Reshaping a minibinder against an ECF sigma factor

The starting design is a 63-residue minibinder with three helices. It lays its second helix across the target, an RNA polymerase sigma-24 subunit of the ECF subfamily, with support from its first. All structures and binding effects described here are computed, and none has been measured.

Target: MTIGLPHIQQGIHAGNEQCLAELYKLFSKRLHHFARVITRSPEVAEEIVEDVLVKLWSNRHRINEVENLTVYLYVAVKNRALNAISQKASDLIRAPFDDLDIETGQLAADPYNLLVTAEMMKRMHQAVENLPPRCKMIFKLVREDGLKHREVAEILNISLNTVDVQMAIAIKKICTELQVSKVTVKTASSRKL

Starting binder: MSIEEKYMAKFNKFTKGRPSYEIQLEFLLDFHRIQLNAEDMSDDELESAFEELLEEYKRKLNQ

Modelled complex:
Amino acid sequence: MTIGLPHIQQGIHAGNEQCLAELYKLFSKRLHHFARVITRSPEVAEEIVEDVLVKLWSNRHRINEVENLTVYLYVAVKNRALNAISQKASDLIRAPFDDLDIETGQLAADPYNLLVTAEMMKRMHQAVENLPPRCKMIFKLVREDGLKHREVAEILNISLNTVDVQMAIAIKKICTELQVSKVTVKTASSRKL
Amino acid sequence: MSIEEKYMAKFNKFTKGRPSYEIQLEFLLDFHRIQLNAEDMSDDELESAFEELLEEYKRKLNQ
């Protein structure tokens, strides 16, 4: 049975070190990955995550002032990671997103195109990695880290609509890349110019 | 057969004749999320995570 986040937060407030260990278990990998994307250094990312958790513990008497501990942790990591990096990486987080219209594409349901295989998993991994950097960050926070759209909006300091639009763009780009790979396997000219 | 291959086959067998691209893509994405954490999981934990995922998507497809 997994201890819920409210119980962990209350335990940390009370000085229960086991609750800090449970928080670490729940978040360390996701926070490290998020910091790693920003800093491009596994070592700096590890230091940032540890420092955030140490600071949380040292200020544990105020932890009940935090309305959403998940958002708090991600914001703390983001801010420390931004302080550790060059201007180019800060543009990844701070630059505004384009609010371009999304071409809605509906992929045909084709039973042999929908098999989940090791090859399809590899293609999906590559499609995610080919996403534009800011789109990719939003997608991974939602789909890999399990954050709600509103949480991502708050963490990245962007509108909820921007998160919704970027998720739709990400899904469309992934679907398109998976379809193009299948079309290429069938014929080189199946796209019809 | 790896644990991952076992559960891919189970899902594909369940979806035969019930194509829903959106649900199958969602399964693929959720499967990927579990794979990202697989290195930190015992075989029993990994099987439990994939079994839970499979049951979730079986319920979605039966609606």

On the binder's second helix, Leu28, Leu29 and Phe31 cover a nonpolar target surface that includes Val116, Met121, Met124 and Phe139. Beside them, Asp30 pairs with the target's Arg143, and His32 hydrogen bonds to its His125 and Glu144. Residues numbered above 63 always belong to the target, and lower numbers are the binder's unless stated otherwise. Each mutant is compared with the parent, the best design so far.

The first mutant is Phe27→Val + Asn37→Trp. Phe27 rests on Val116, while Asn37 only grazes the target's Lys29. The pair is predicted to be beneficial and becomes the parent. Val27 nearly lets go of Val116, but Trp37 lies against the target's Lys29 and Arg30 and hydrogen bonds to the Glu144 backbone. An indole ring suits the long stems of basic side chains, which may explain the gain.

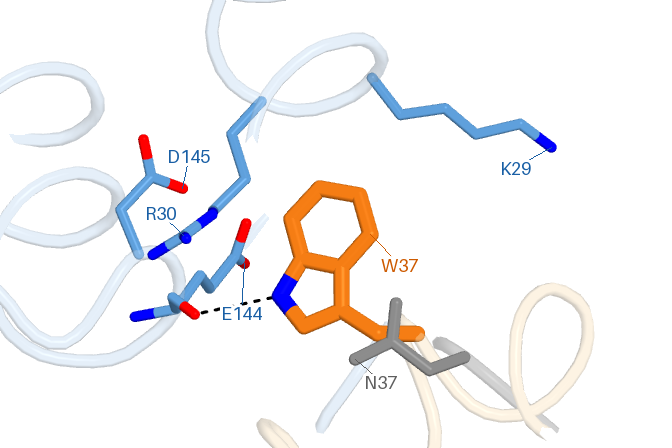
Asn37→Trp, with the old side chain in gray, the new one in orange, and target Lys29, Arg30, Glu144 and Asp145 in blue. These views use one predicted model apiece and draw its polar contacts as dashes; the text counts only contacts that most of the models share.

Leu61→Ile + Asn62→Asp alters the end of the third helix, where neither residue has a lasting contact with the target. The change is predicted to be neutral, and the parent stays. The new side chains also remain unengaged, probably why they matter so little.

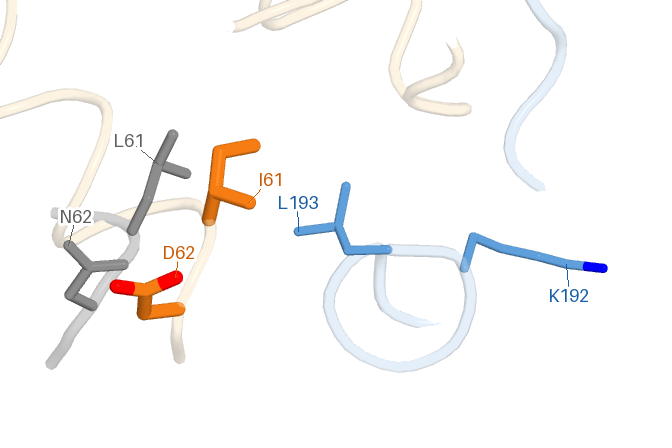
Leu61→Ile + Asn62→Asp, shown with target Lys192 and Leu193.

Arg18→Lys + Asp30→Tyr + His32→Asn replaces a loop residue that brushes Pro111, the partner of Arg143, and a ring touching Met124, His125, Val128 and Glu144. The calculation strongly disfavors it. Lys18 behaves much as before, but Tyr30 cannot form the salt bridge, and Asn32 reaches only Met124, without the histidine's hydrogen bonds. Either loss could be responsible.

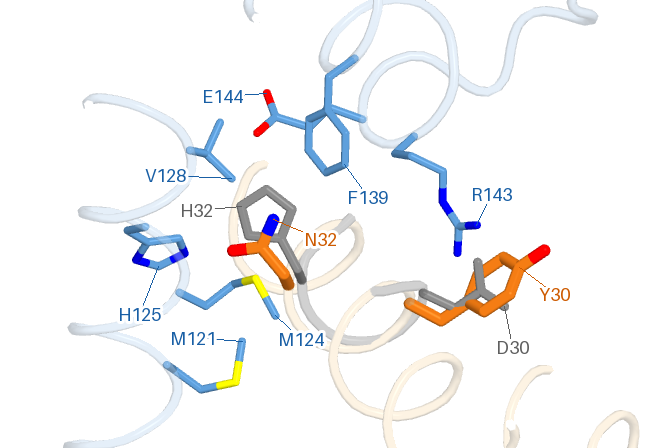
Asp30→Tyr + His32→Asn, with target Met124, His125, Arg143 and Glu144.

In Ser20→Asp + Glu22→Gln + His32→Tyr, the same histidine changes along with two residues that have no steady target partner. This mutant is expected to be a stronger binder and is carried forward. Tyr32 keeps the histidine's packing and a hydrogen bond to Glu144, suggesting that the site suits a ring with a polar tip. Asp20 stays free and Gln22 just reaches Thr184, though they may contribute indirectly, since nearby Tyr21 and Leu25 gain contacts.

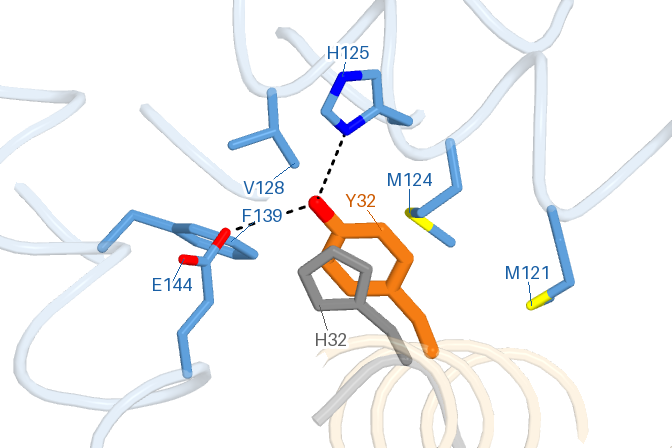
His32→Tyr among target Met124, His125, Val128, Phe139 and Glu144.

Next comes Met8→Phe + Leu25→Asn + Gln35→Trp. Met8 lies along Val116, Thr117 and Ala118, Leu25 meets Cys175 and Val183, and Gln35 leans on Met121. The combination is predicted to be highly deleterious. Both new rings find target surface, with Trp35 extending to Lys122 and His125, but Asn25 loses contact. Putting a short polar residue opposite a nonpolar patch is a likely cost.

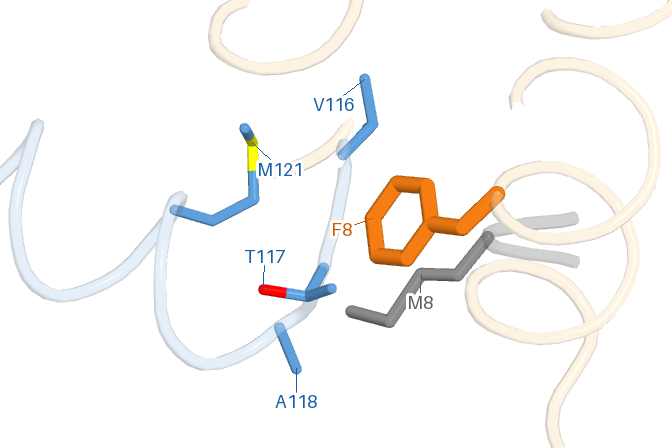
Met8→Phe beside target Val116, Thr117, Ala118 and Met121.

Arg18→Tyr + Glu26→Gln + Val27→Arg changes a now unengaged loop residue, a glutamate paired with Arg143, and a valine at the edge of Val116. A much weaker binder is expected. Tyr18 finds no partner, Gln26 gives up the salt bridge, and Arg27 merely skims Leu114 and Val116. The lost charge pair may hurt, as may a positive charge beside nonpolar residues.

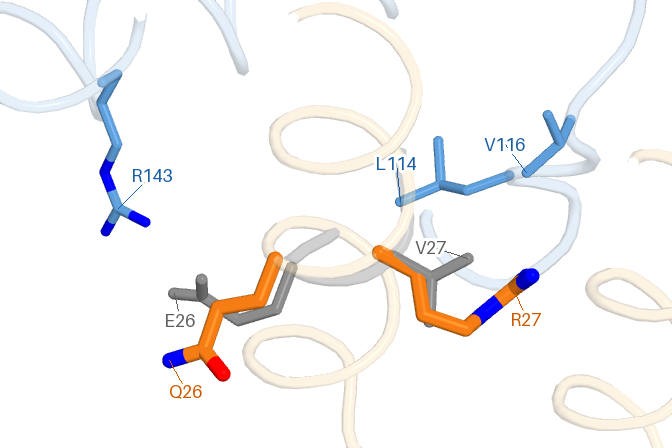
Glu26→Gln + Val27→Arg, with target Leu114, Val116 and Arg143.

Pro19→Ala + Leu25→Phe + Leu36→Val involves a proline off the interface, the leucine on Cys175 and Val183, and another against Glu144. It is favored by the calculation and becomes the parent. Phe25 nestles among Leu107, Leu114, Ile171, Ile174 and Cys175, while Ala19 grazes Pro111 and Val36 stays on Glu144. Fuller occupation of this hydrophobic pocket plausibly outweighs the salt bridges lost by Glu26 and Asp40.

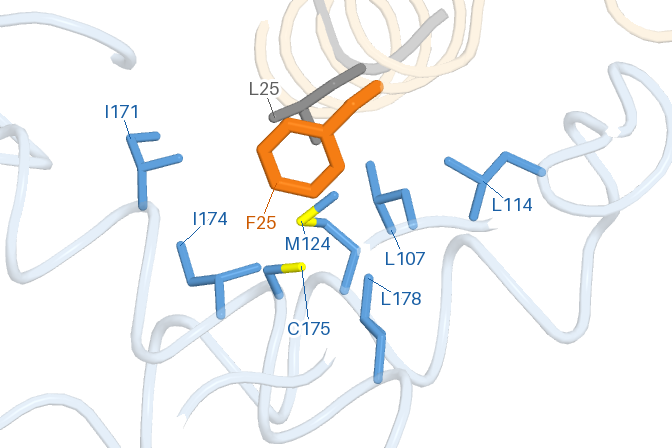
Leu25→Phe among target Leu107, Leu114, Ile171, Ile174 and Cys175.

In Glu4→Leu + Gln24→Thr + Arg33→Pro, Glu4 starts clear of the target, Gln24 touches Leu114 and hydrogen bonds to the Pro111 backbone, and Arg33 lies against Arg143 and Glu144. The set is predicted to be very harmful. Thr24 loses the hydrogen bond, and Pro33 keeps only faint contacts. Proline also lacks the backbone NH that a helix relies on, so it may disturb the main binding helix.

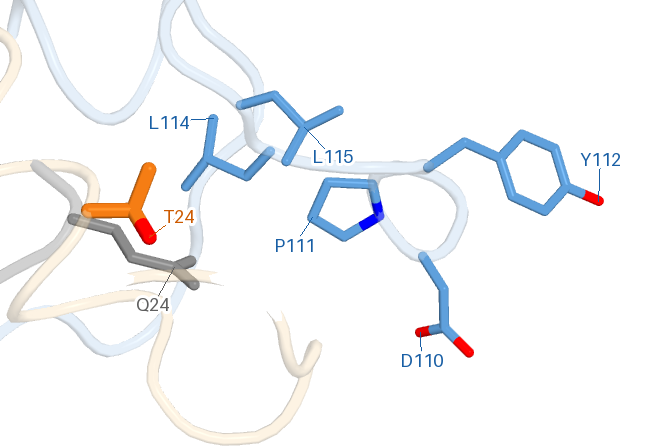
Gln24→Thr near target Pro111, Leu114 and Leu115.

Leu29→Met + Asp30→Glu + Tyr32→Trp preserves each residue's general chemistry. Leu29 contacts Met124, Phe139 and Arg143, Asp30 pairs with Arg143, and Tyr32 packs alongside, bonded to Glu144. Binding is predicted to weaken. The replacements keep the same neighbors, but Trp32 hydrogen bonds to His125 instead, and Leu28 slips off Leu114 and Met124. The longer or bulkier side chains may keep the helix from seating as closely.

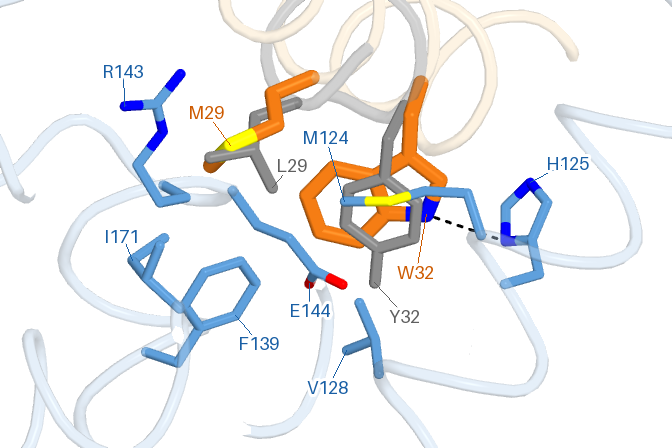
Leu29→Met + Tyr32→Trp, with target Met124, His125, Phe139, Arg143 and Glu144.

Met8→Val + Leu28→Val + Leu29→Lys changes the methionine along Val116 to Ala118 and both leucines on Met124, with Leu28 also touching Leu114, Val116 and Met120. It is heavily disfavored by the calculation, which finds no reliable bound arrangement. New contacts therefore cannot be read, but shortening nonpolar side chains and placing a charge near Phe139 and Arg143 could undermine the center of the interface.

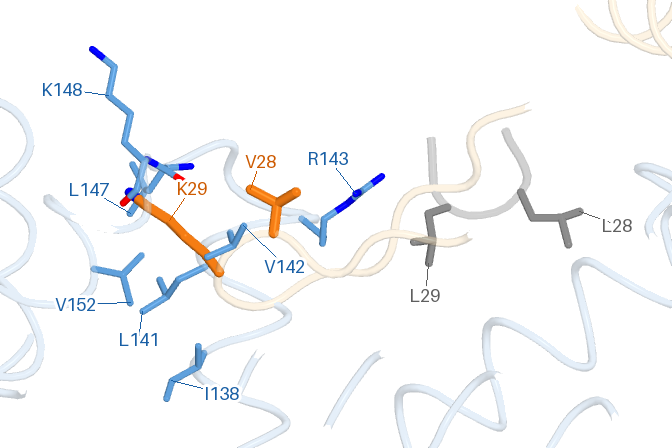
Leu28→Val + Leu29→Lys overlaid on the parent's pose, with target Ile138, Leu141, Val142 and Arg143.

Gln24→Thr + Phe31→Met replaces the glutamine bonded to Pro111 and the ring covering Val116 and Met121. The pair is predicted to be deleterious. Thr24 touches only Leu114, and Met31 scarcely reaches the ring's former partners. Threonine again seems too short for the backbone hydrogen bond, although thinner packing at position 31 could matter as much.

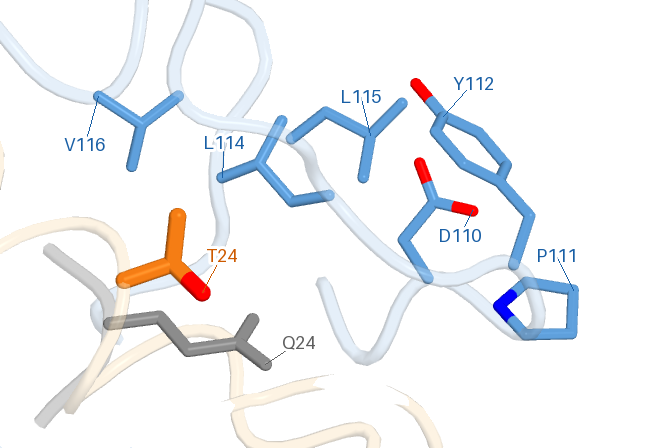
Gln24→Thr, shown with target Pro111, Leu114 and Val116.

Phe25→Trp + Glu26→Lys + Asp30→Asn alters the ring in the Leu107 pocket and two acids, Glu26 grazing Arg143 and Asp30 paired with it. This mutant is expected to be a far weaker binder, and its placement on the target is uncertain. Tryptophan may overfill the pocket, while the other substitutions turn a negative patch facing Arg143 positive.

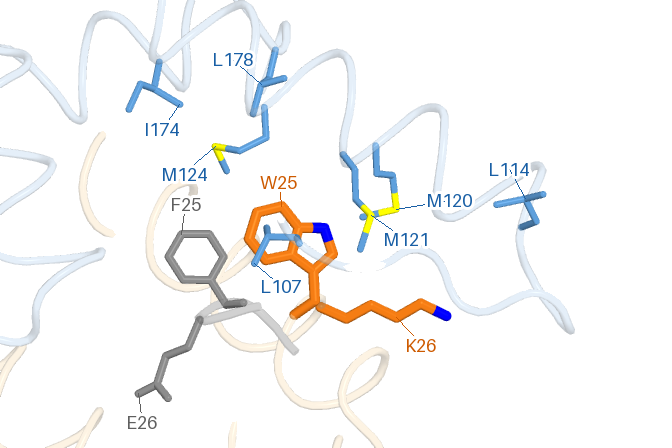
Phe25→Trp + Glu26→Lys, with target Leu107, Leu114, Ile174 and Leu178.

In Lys16→Ala + Tyr21→Leu + Glu26→Arg, the original lysine rests on Tyr112 and the glutamate sits near Arg143. Tyr21 spreads over the target loop between Leu107 and Leu114, hydrogen bonding to the Ala108 backbone. The change is predicted to be severely harmful, and no dependable pose emerges. Lost loop contacts or repulsion between Arg26 and Arg143 are possible causes.

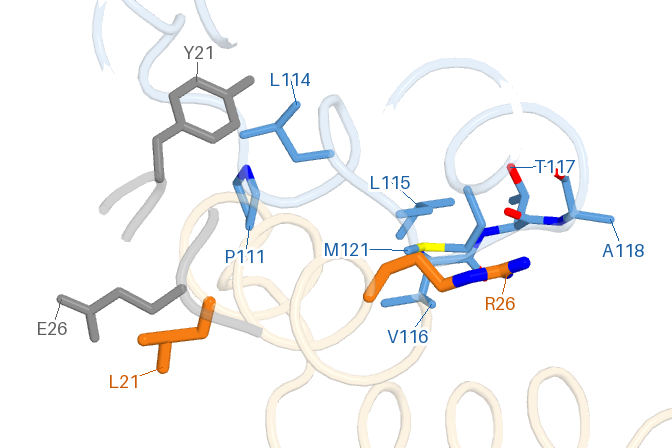
Tyr21→Leu + Glu26→Arg overlaid on the parent's pose, with target Pro111, Leu114, Leu115 and Val116.

Tyr21→Asn + Ser48→Ala exchanges the same tyrosine and a third-helix serine away from the interface. The predicted effect is neutral, so the parent is retained. Asn21 touches only Leu114, and Ala48 stays free. The contacts do not explain this tolerance, which suggests that Tyr21 contributes less than its broad footprint implies.

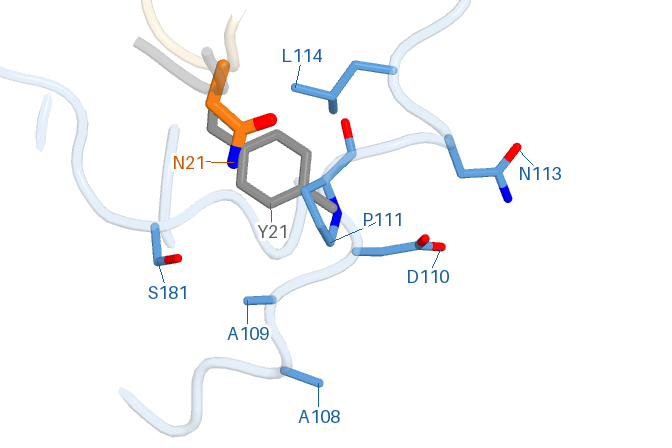
Tyr21→Asn beside target Ala108, Asp110, Pro111, Asn113 and Leu114.

Tyr21→Arg + Phe25→Asn + Phe31→Leu replaces the rings on the target loop, in the hydrophobic pocket, and over Val116 and Met121. The calculation disfavors it by a wide margin. Arg21 bonds to the Asp110 backbone, Asn25 only brushes Leu114, and Leu31 loses Met121. Since position 21 can tolerate lost contacts, the vacated pocket is a likelier cause, perhaps together with Leu31.

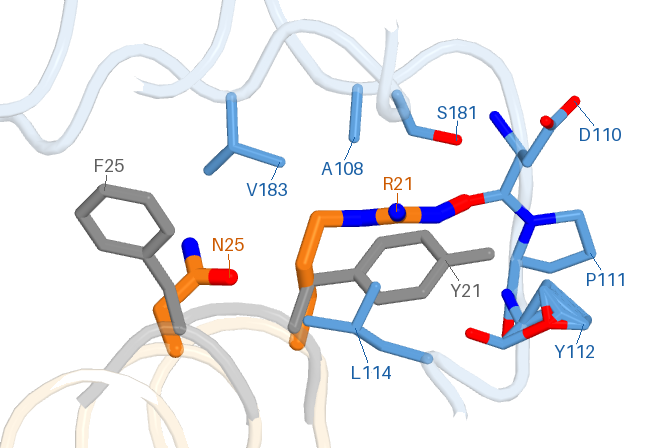
Tyr21→Arg + Phe25→Asn, with target Ala108, Asp110, Pro111 and Leu114.

Lys16→Ala + Leu28→Met + Gln35→Ser changes the lysine on Tyr112, the leucine amid Leu114, Val116, Met120 and Met124, and a glutamine touching Met121 and bonded to His125. It is predicted to be harmful. Ala16 leaves the target, Met28 trades Val116 for Met121, and Ser35 keeps only the hydrogen bond. Several small packing losses probably add up.

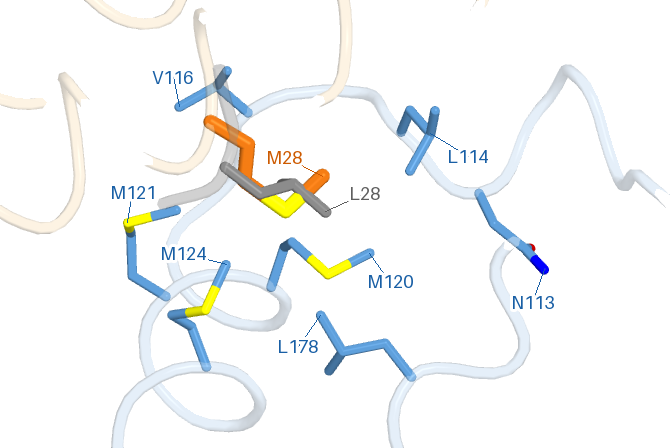
Leu28→Met among target Leu114, Val116, Met120, Met121 and Met124.

The best design carries Pro19→Ala + Ser20→Asp + Glu22→Gln + Leu25→Phe + Phe27→Val + His32→Tyr + Leu36→Val + Asn37→Trp. Its interface is modelled with confidence, and it is expected to be a much stronger binder than the starting design.

Final binder: MSIEEKYMAKFNKFTKGRADYQIQFEVLLDFYRIQVWAEDMSDDELESAFEELLEEYKRKLNQ

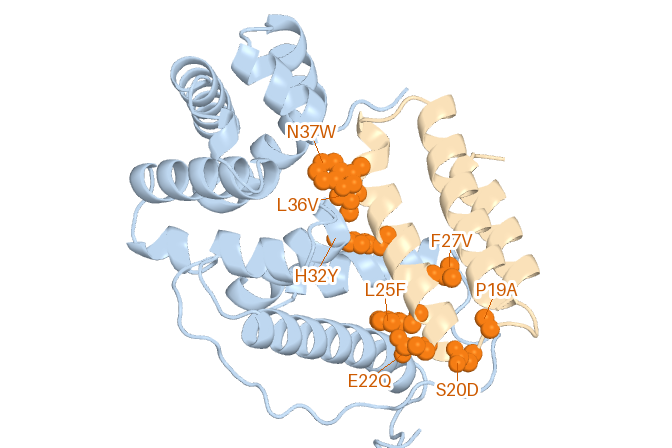
The final complex, with the target in pale blue, the binder in pale orange, and side chains that differ from the start as orange spheres.

Because the substitutions come in groups, each position's preference is an inference. The predictions favor an unbroken second helix with a closely fitted nonpolar face: phenylalanine at 25 for the pocket around Leu107 and Ile174, leucines at 28 and 29 over Met124, and phenylalanine at 31 over Val116 and Met121. Around that face, they favor Gln24 reaching the Pro111 backbone, Asp30 opposite Arg143, and rings that both pack and hydrogen bond to Glu144, namely Tyr32 and Trp37. Position 21 and the sampled third-helix sites appear to allow some freedom. The predictions argue against small polar residues at 25 or 32, tryptophan at either, positive charge facing Arg143, and proline within the binding helix.